Changing a nanobody against a STAS domain-containing protein

The target is a STAS domain-containing protein from Chromobacteriaceae: MARARKKSDAQHSAPAALSTTPFQLTLSGEQTIYQAAELHQQLTEALGKHTAIQLELSCVSELDCAIAQVLIWLRGEAGARGVALEFIAPSQPVQDFIRLIGLQPLLPLEELAHGS

The starting nanobody, numbered sequentially along its chain, is: QVQLVESGGGSVQAGGSLRLSCAASGVTGSINMMGWFRQAPGKQREFVAAILVRSGEIYYADSVKGRFTITRDNAKNTMYLQMDSLKPEDTAVYYCNAFSFDSSGLPGMYWGQGTQVTVSS

Co-folded model of the target and the binder:
Amino acid sequence: MARARKKSDAQHSAPAALSTTPFQLTLSGEQTIYQAAELHQQLTEALGKHTAIQLELSCVSELDCAIAQVLIWLRGEAGARGVALEFIAPSQPVQDFIRLIGLQPLLPLEELAHGS
Amino acid sequence: QVQLVESGGGSVQAGGSLRLSCAASGVTGSINMMGWFRQAPGKQREFVAAILVRSGEIYYADSVKGRFTITRDNAKNTMYLQMDSLKPEDTAVYYCNAFSFDSSGLPGMYWGQGTQVTVSS
Repeated sequence: MARARKKSDAQHSAPAALSTTPFQLTLSGEQTIYQAAELHQQLTEALGKHTAIQLELSCVSELDCAIAQVLIWLRGEAGARGVALEFIAPSQPVQDFIRLIGLQPLLPLEELAHGS
Repeated sequence: QVQLVESGGGSVQAGGSLRLSCAASGVTGSINMMGWFRQAPGKQREFVAAILVRSGEIYYADSVKGRFTITRDNAKNTMYLQMDSLKPEDTAVYYCNAFSFDSSGLPGMYWGQGTQVTVSS
């Protein structure tokens, strides 16, 4: 009955009953370094419990480099775990900041605003 | 405390090749992304290429797709940019960039000093 965990493969997330309901999170207001630790923790927990994450950005009034790093981290980590990730309705301040720091290829949020 | 050191810049004729290297040291946490940006005189710094370390996903600016190849040596925390079919418009200072969280979970963005690439026609 008890199976010794002798496998070399790390599949520790597969048998955990992952929810197929997307984890939905709405960010609003200023999203800066002061929010980064809580956001990172919240998304880390979601990555362990869900097969999809939807991050709604329409009410974000400010973005800084710390939160941009959290978003890039989220994209890479979701990709490594096979978690579907969607950024929804990025506000103009979000789009402007990503353009300012030159990271549109990693976070192509303007493309979503144009409906391409 | 992450330090990034670029090498491999230089001068080359149009159509030639160069290979840039970026070695990361002082890493106490995890690197999330390593990438390259470039800045030509009088222009804004622009994205060139990046690797998301955990997923292995690679991104290129449209202007370099098919000509530049980014790779990473996981064991050495070293990233490379192979630049083929170089054009005069590729002339710029090339900067290595990394995003990481340190051991206490604080995010950080790091830049190298830059290496000059000059492509003559």

All structures and binding effects here are computed estimates that only experiments could confirm.

The first variant is Met33Gly + Leu52Ser + Ser55Ala + Tyr59Phe. In the binder, Met33 rests on target Ile72 and Leu106, Leu52 and Ser55 lie along target Arg75, Gly76 and Gly79, and Tyr59 hydrogen-bonds to Arg75. The variant ranks far lower than the start, which remains the incumbent. The binder shifts, the three smaller side chains make little contact, and Phe59 cannot form the hydrogen bond. No single change can be blamed.

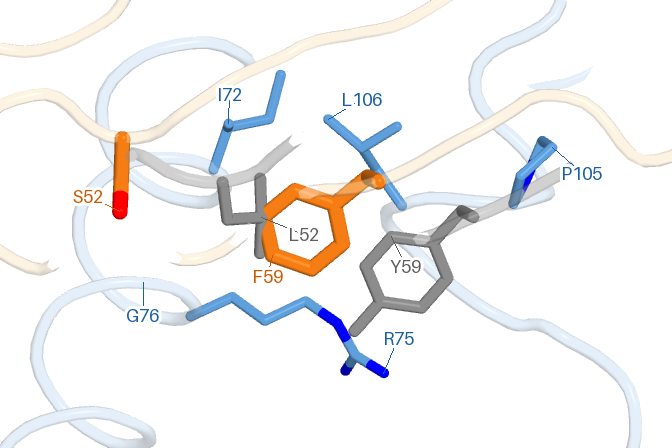
Tyr59Phe and Leu52Ser near target Arg75, Gly76 and Leu106, with old side chains gray, new ones orange and target residues blue. The close-ups each come from a single predicted structure, whose polar contacts are dashed; the text follows the consensus of the predictions, so the two can differ.

Asn32Asp alters a CDR1 residue that lies against target Trp73. The variant is predicted to bind more weakly. Asp32 only grazes the ring and binder Met33 loses target Leu106, so looser packing in this pose may be the cause.

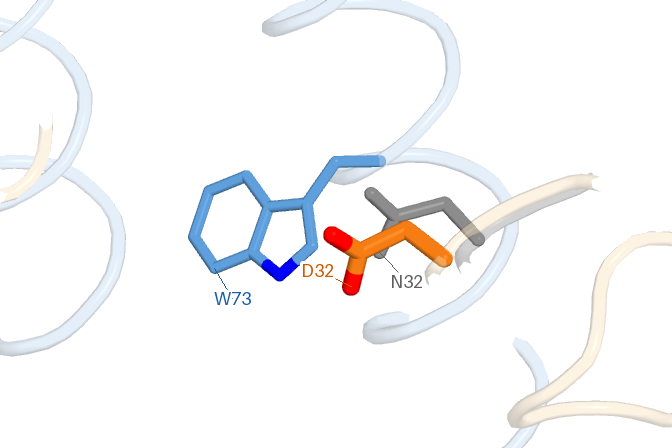
Asn32Asp beside target Trp73.

Met109Ser shortens a CDR3 side chain that touches target Cys65. This variant is expected to be a stronger binder and becomes the incumbent. Ser109 just brushes target Gln69, and binder Phe99 loses target Leu103. The contacts do not explain the gain, though a small residue may fit more easily here.

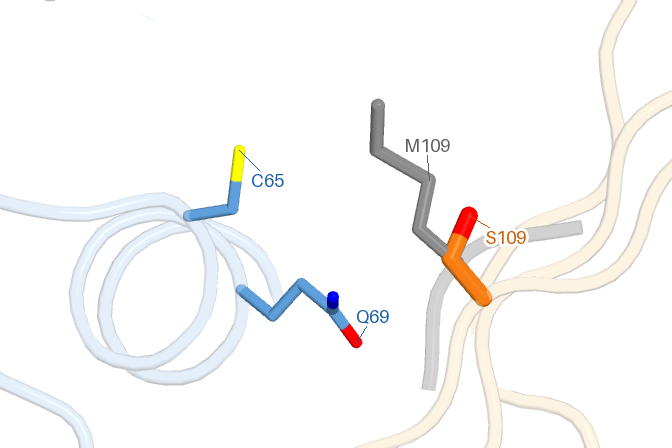
Met109Ser near target Cys65 and Gln69.

Glu57Ile changes a CDR2 residue that scarcely reaches target Arg75 and Gly76. It ranks far below the incumbent. Ile57 settles on Gly76, but the binder moves and loses contacts with target Trp73 and Leu103. The acid may have suited the positive charge of nearby Arg75.

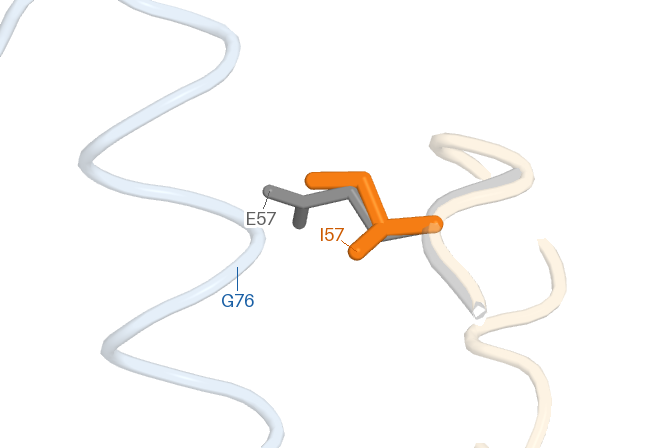
Glu57Ile by target Gly76, with the old binder laid onto the new pose.

Pro107Asp replaces a CDR3 proline nestled against target Ala36, Ala66 and Gln69. Predicted binding is much weaker. Asp107 only skims target Ile33, and CDR2 loses contacts as the pose changes. A charge probably suits this alanine-lined surface poorly, and proline may also hold the loop in shape.

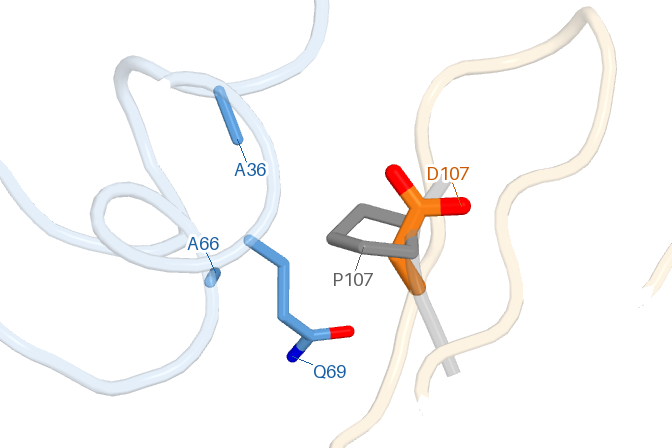
Pro107Asp with target Ala36, Ala66 and Gln69.

Phe101Arg exchanges a CDR3 ring that sits against target His40, Val70 and Trp73. The result is expected to be a much weaker binder. Arg101 hydrogen-bonds to His40 but gives up the other two residues. One polar bond seems a poor substitute for hydrophobic packing.

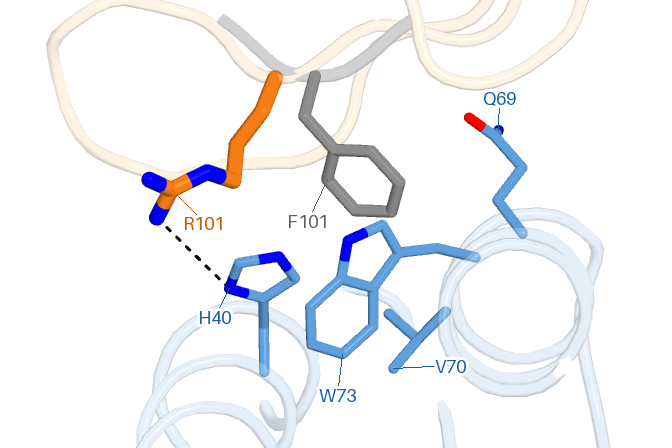
Phe101Arg among target His40, Gln69, Val70 and Trp73.

Next comes Met33Leu + Arg54Trp + Phe99Tyr + Phe101Val. Binder Met33 now only brushes target Leu106, Arg54 forms a salt bridge with target Glu77, Phe99 rests on target Gln69 and Ile72, and Phe101 occupies the patch just described. The combination ranks far lower. In a shifted pose, Trp54 meets Gly76, Tyr99 meets Gln69 and Val70, and Val101 keeps only His40. The lost salt bridge and reduced packing are plausible causes, but cannot be separated.

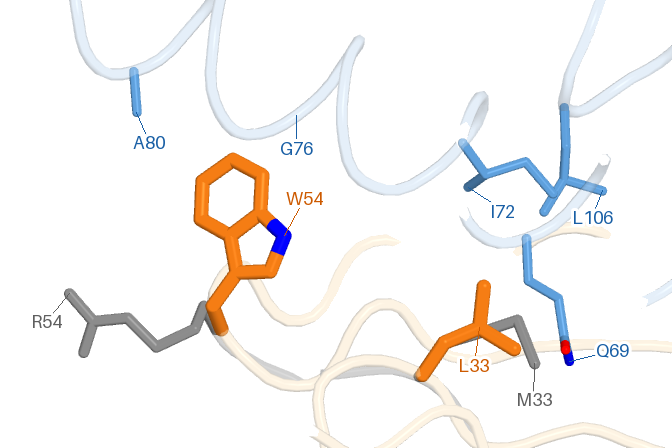
Arg54Trp and Met33Leu near target Ile72, Gly76, Ala80 and Leu106, with the old binder laid onto the new pose.

In Asn32Lys + Leu52Thr + Gly105Ser + Ser109Thr, the outgoing Asn32 and Leu52 touch target Trp73 and Gly76, respectively. Binder Gly105 grazes target Ala37 and His40, and Ser109 grazes target Gln69. The variant is predicted to bind far more weakly. Thr109 hydrogen-bonds to Gln69, but the binder moves, the other new residues make little contact, and binder Tyr59 loses its bond to target Arg75. These losses may together outweigh the gain.

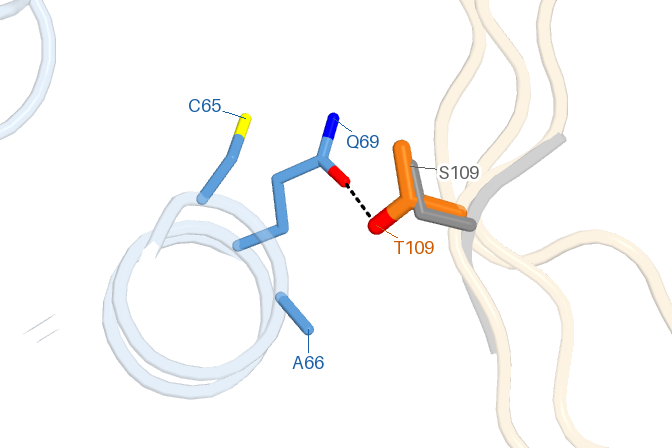
Ser109Thr near target Cys65, Ala66 and Gln69, with the old binder laid onto the new pose.

Ser109Asp alters that light contact with target Gln69 on its own. It ranks lower. Asp109 packs against Gln69 and hydrogen-bonds to it, yet binder Phe99 loses target Ile72 and Pro107 loses Gln69. The new bond apparently comes at the expense of neighboring CDR3 contacts.

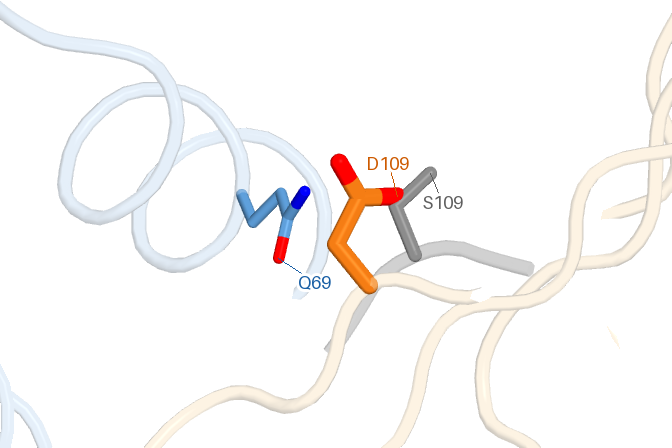
Ser109Asp beside target Gln69.

Arg54Leu replaces the CDR2 arginine that lies on target Glu77 and Ala80, close to the like charge of target Arg81. A weaker binder is expected. Leu54 still touches Glu77 and Ala80 but cannot form the salt bridge, suggesting that this attraction outweighs any repulsion from Arg81.

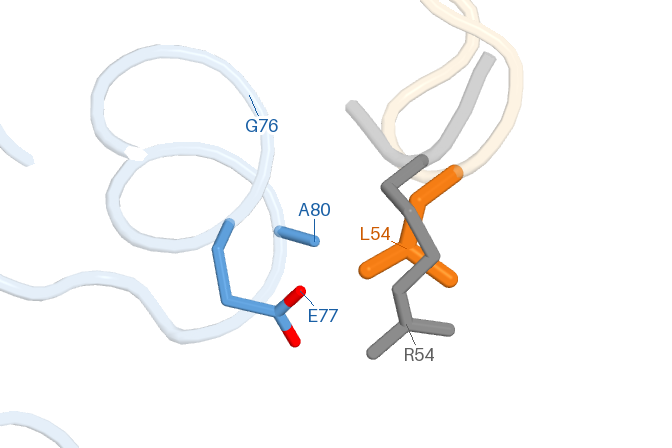
Arg54Leu with target Gly76, Glu77 and Ala80.

Phe101Leu returns to the ring against target His40, Val70 and Trp73. This variant is predicted to bind more tightly and becomes the incumbent, keeping Ser109. Leu101 holds all three contacts, while binder Phe99 regains target Leu103 and the backbone of binder Ser100 hydrogen-bonds to target Gln69. Leucine may cover the patch while letting the loop settle.

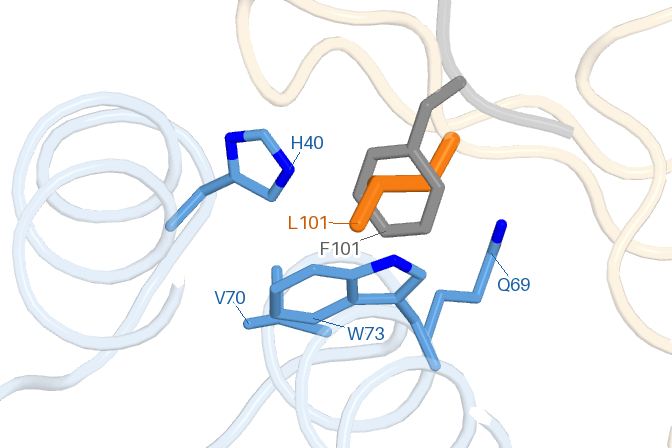
Phe101Leu among target His40, Gln69, Val70 and Trp73.

The next variant is Asn32Asp + Met33Phe + Leu101Phe + Leu106Arg. Binder Asn32 touches target Trp73, Met33 touches target Ile72 and Leu106, and Leu101 covers the His40 patch, while the binder's own Leu106 has no lasting contact. The variant ranks higher, and all four changes carry forward.

The binder repositions. Asp32 rests on target Trp73, Phe33 on target Leu106, Phe101 on target His40 and Trp73, and Arg106 on target Ala37. Framework residues Phe37 and Phe47 gain contacts with target Ile101 and Gly102, including a backbone hydrogen bond from Phe47 to Ile101. This arrangement may explain the gain, though no one change earns the credit. Asp32 ranked lower alone and Phe101 had ranked below leucine, so context seems to matter.

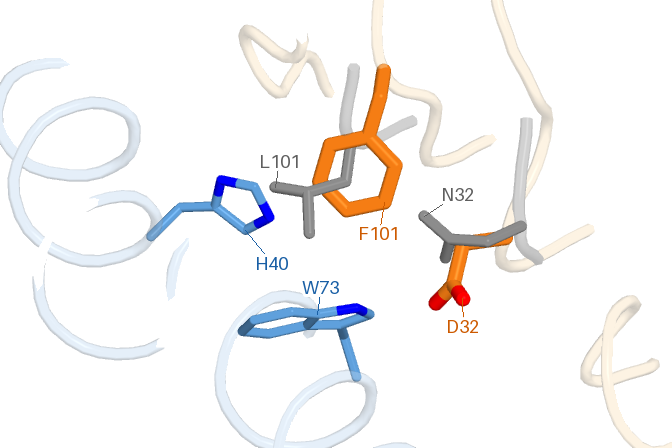
Leu101Phe and Asn32Asp near target His40 and Trp73, with the old binder laid onto the new pose.

Phe99Ser removes a CDR3 ring that now lies on target Gln69 and Val70. It is expected to be a weaker binder than the new incumbent. Ser99 keeps only Gln69, and the pose shifts, undoing the framework contacts with target Ile101 and Gly102. The ring probably helps support that arrangement.

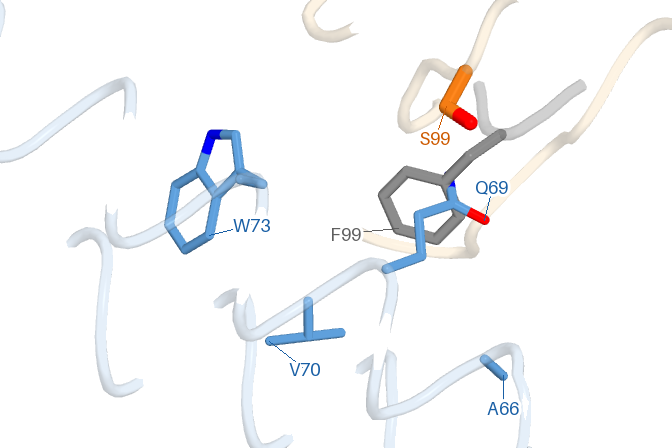
Phe99Ser near target Ala66, Gln69, Val70 and Trp73.

Ser109Arg lengthens a residue that, in the incumbent, touches target Ala66 and hydrogen-bonds to target Gln69. The variant ranks lower. Arg109 reaches target Cys65 instead, the binder shifts, and the framework loses its hold on target Ile101. Arginine may be too long for this site.

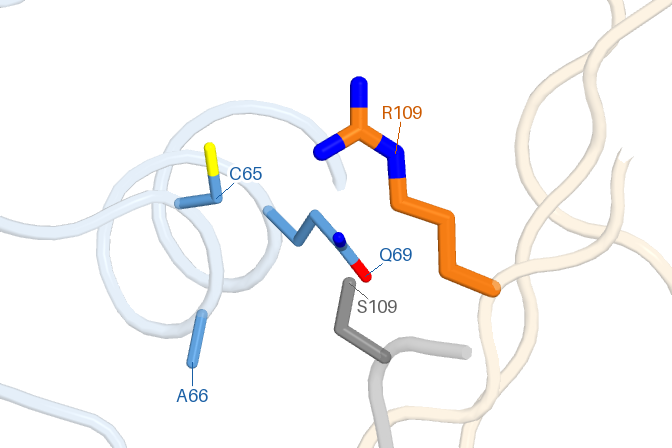
Ser109Arg near target Cys65, Ala66 and Gln69.

Ser109Asp is tried again, now with the serine engaging both target Ala66 and Gln69. It is predicted to bind much more weakly. Asp109 retains a bond to Gln69 but loses Ala66, and binder Phe37, Pro107 and Trp111 each lose a contact. A charge here may be costly to shield from water.

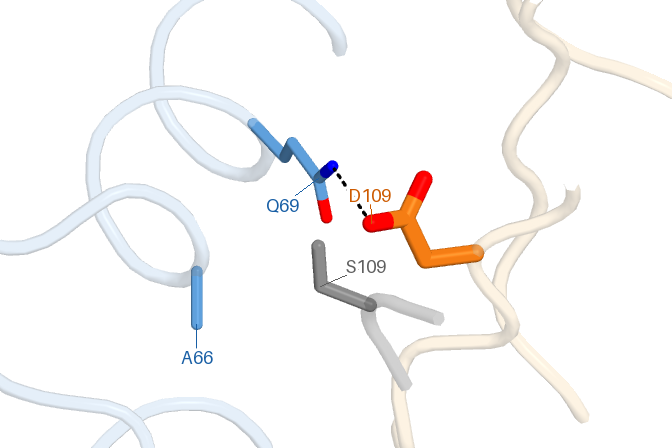
Ser109Asp with target Ala66 and Gln69.

Asp32Glu + Phe33Leu + Tyr59Thr + Gly105Asn spans all three loops. Binder Asp32 touches target Trp73, Phe33 touches target Leu106, Tyr59 lies on target Pro105 and Leu106, and Gly105 brushes target His40. The variant ranks far lower. Glu32 and Thr59 keep those partners, Asn105 hydrogen-bonds to His40, and binder Glu57 gains a salt bridge with target Arg75. However, Leu33 turns to target Gln69 and binder Leu52 leaves target Leu106, so lost hydrophobic packing may outweigh the polar gains.

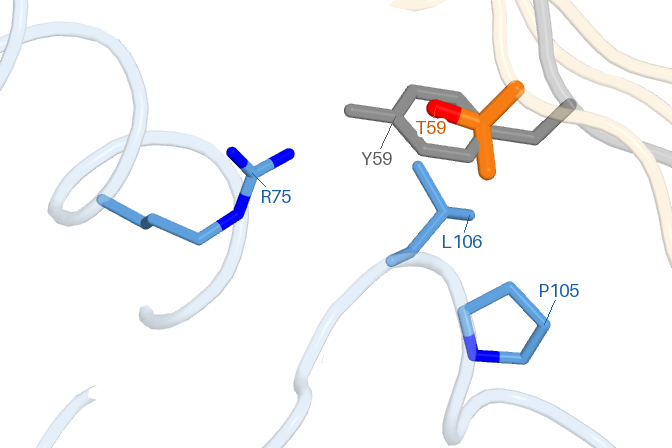
Tyr59Thr near target Arg75, Pro105 and Leu106.

Ser109His puts a ring in place of the serine beside target Ala66 and Gln69. Predicted binding is weaker. His109 preserves both interactions and adds target Cys65, but binder Asp32, Phe37 and Leu52 each lose a contact. The added bulk probably disturbs the fit elsewhere.

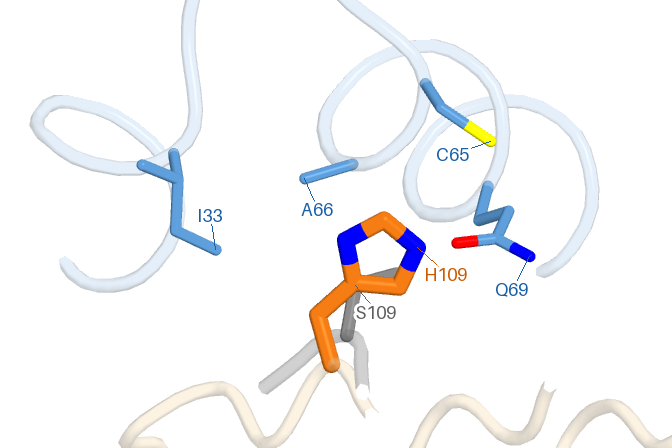
Ser109His among target Ile33, Cys65, Ala66 and Gln69.

Asp32Ala + Phe33Leu + Tyr59Phe + Gly105Ser alters the binder residues that meet target Trp73, Leu106, Pro105 and His40. It is expected to be a far weaker binder. Ala32 and Phe59 keep their partners and Ser105 hydrogen-bonds to His40, but Leu33 moves to target Ile72. Again binder Leu52 loses target Leu106 and Phe37 loses target Ile101. These losses may explain the drop, though no change is isolated.

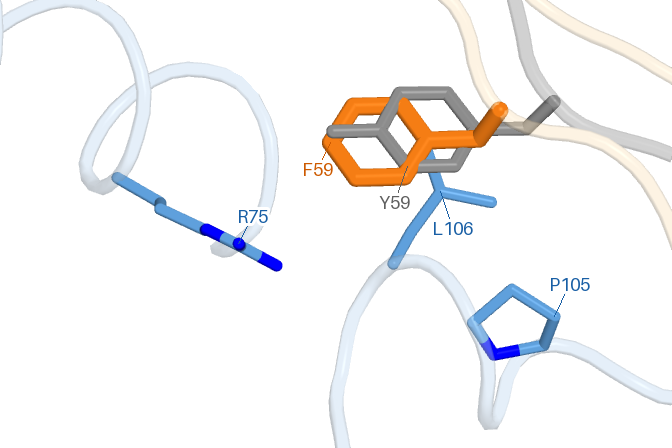
Tyr59Phe near target Arg75, Pro105 and Leu106.

The best design overall is therefore Asn32Asp + Met33Phe + Leu106Arg + Met109Ser, with position 101 back to phenylalanine. It ranks far higher than the start, and its interface is modelled with confidence.

Its sequence is: QVQLVESGGGSVQAGGSLRLSCAASGVTGSIDFMGWFRQAPGKQREFVAAILVRSGEIYYADSVKGRFTITRDNAKNTMYLQMDSLKPEDTAVYYCNAFSFDSSGRPGSYWGQGTQVTVSS

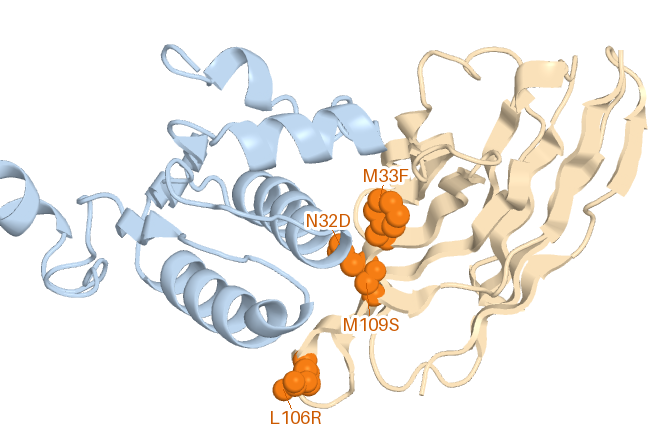
The final complex, with the target pale blue, the binder pale orange and side chains that differ from the start as orange spheres.

The predictions favor hydrophobic cover over the target's Ile101 to Leu106 stretch, supplied by binder Phe33, Phe37, Phe47, Leu52 and Tyr59. In CDR3 they favor phenylalanine at 99 against target Gln69 and Val70, phenylalanine or leucine at 101 against target His40 and Trp73, and proline at 107 against target Ala36. Binder position 109 does best with a small, neutral serine beside target Ala66 and Gln69, and position 54 with an arginine paired to target Glu77. Binder Asp32, Phe33 and Arg106 are supported only as a group.

The changes to avoid, on these predictions, are arginine at binder position 101, aspartate at 107, bulk or charge at 109, serine at 99 and isoleucine in place of Glu57. Throughout, a new hydrogen bond seldom appears to make up for lost packing.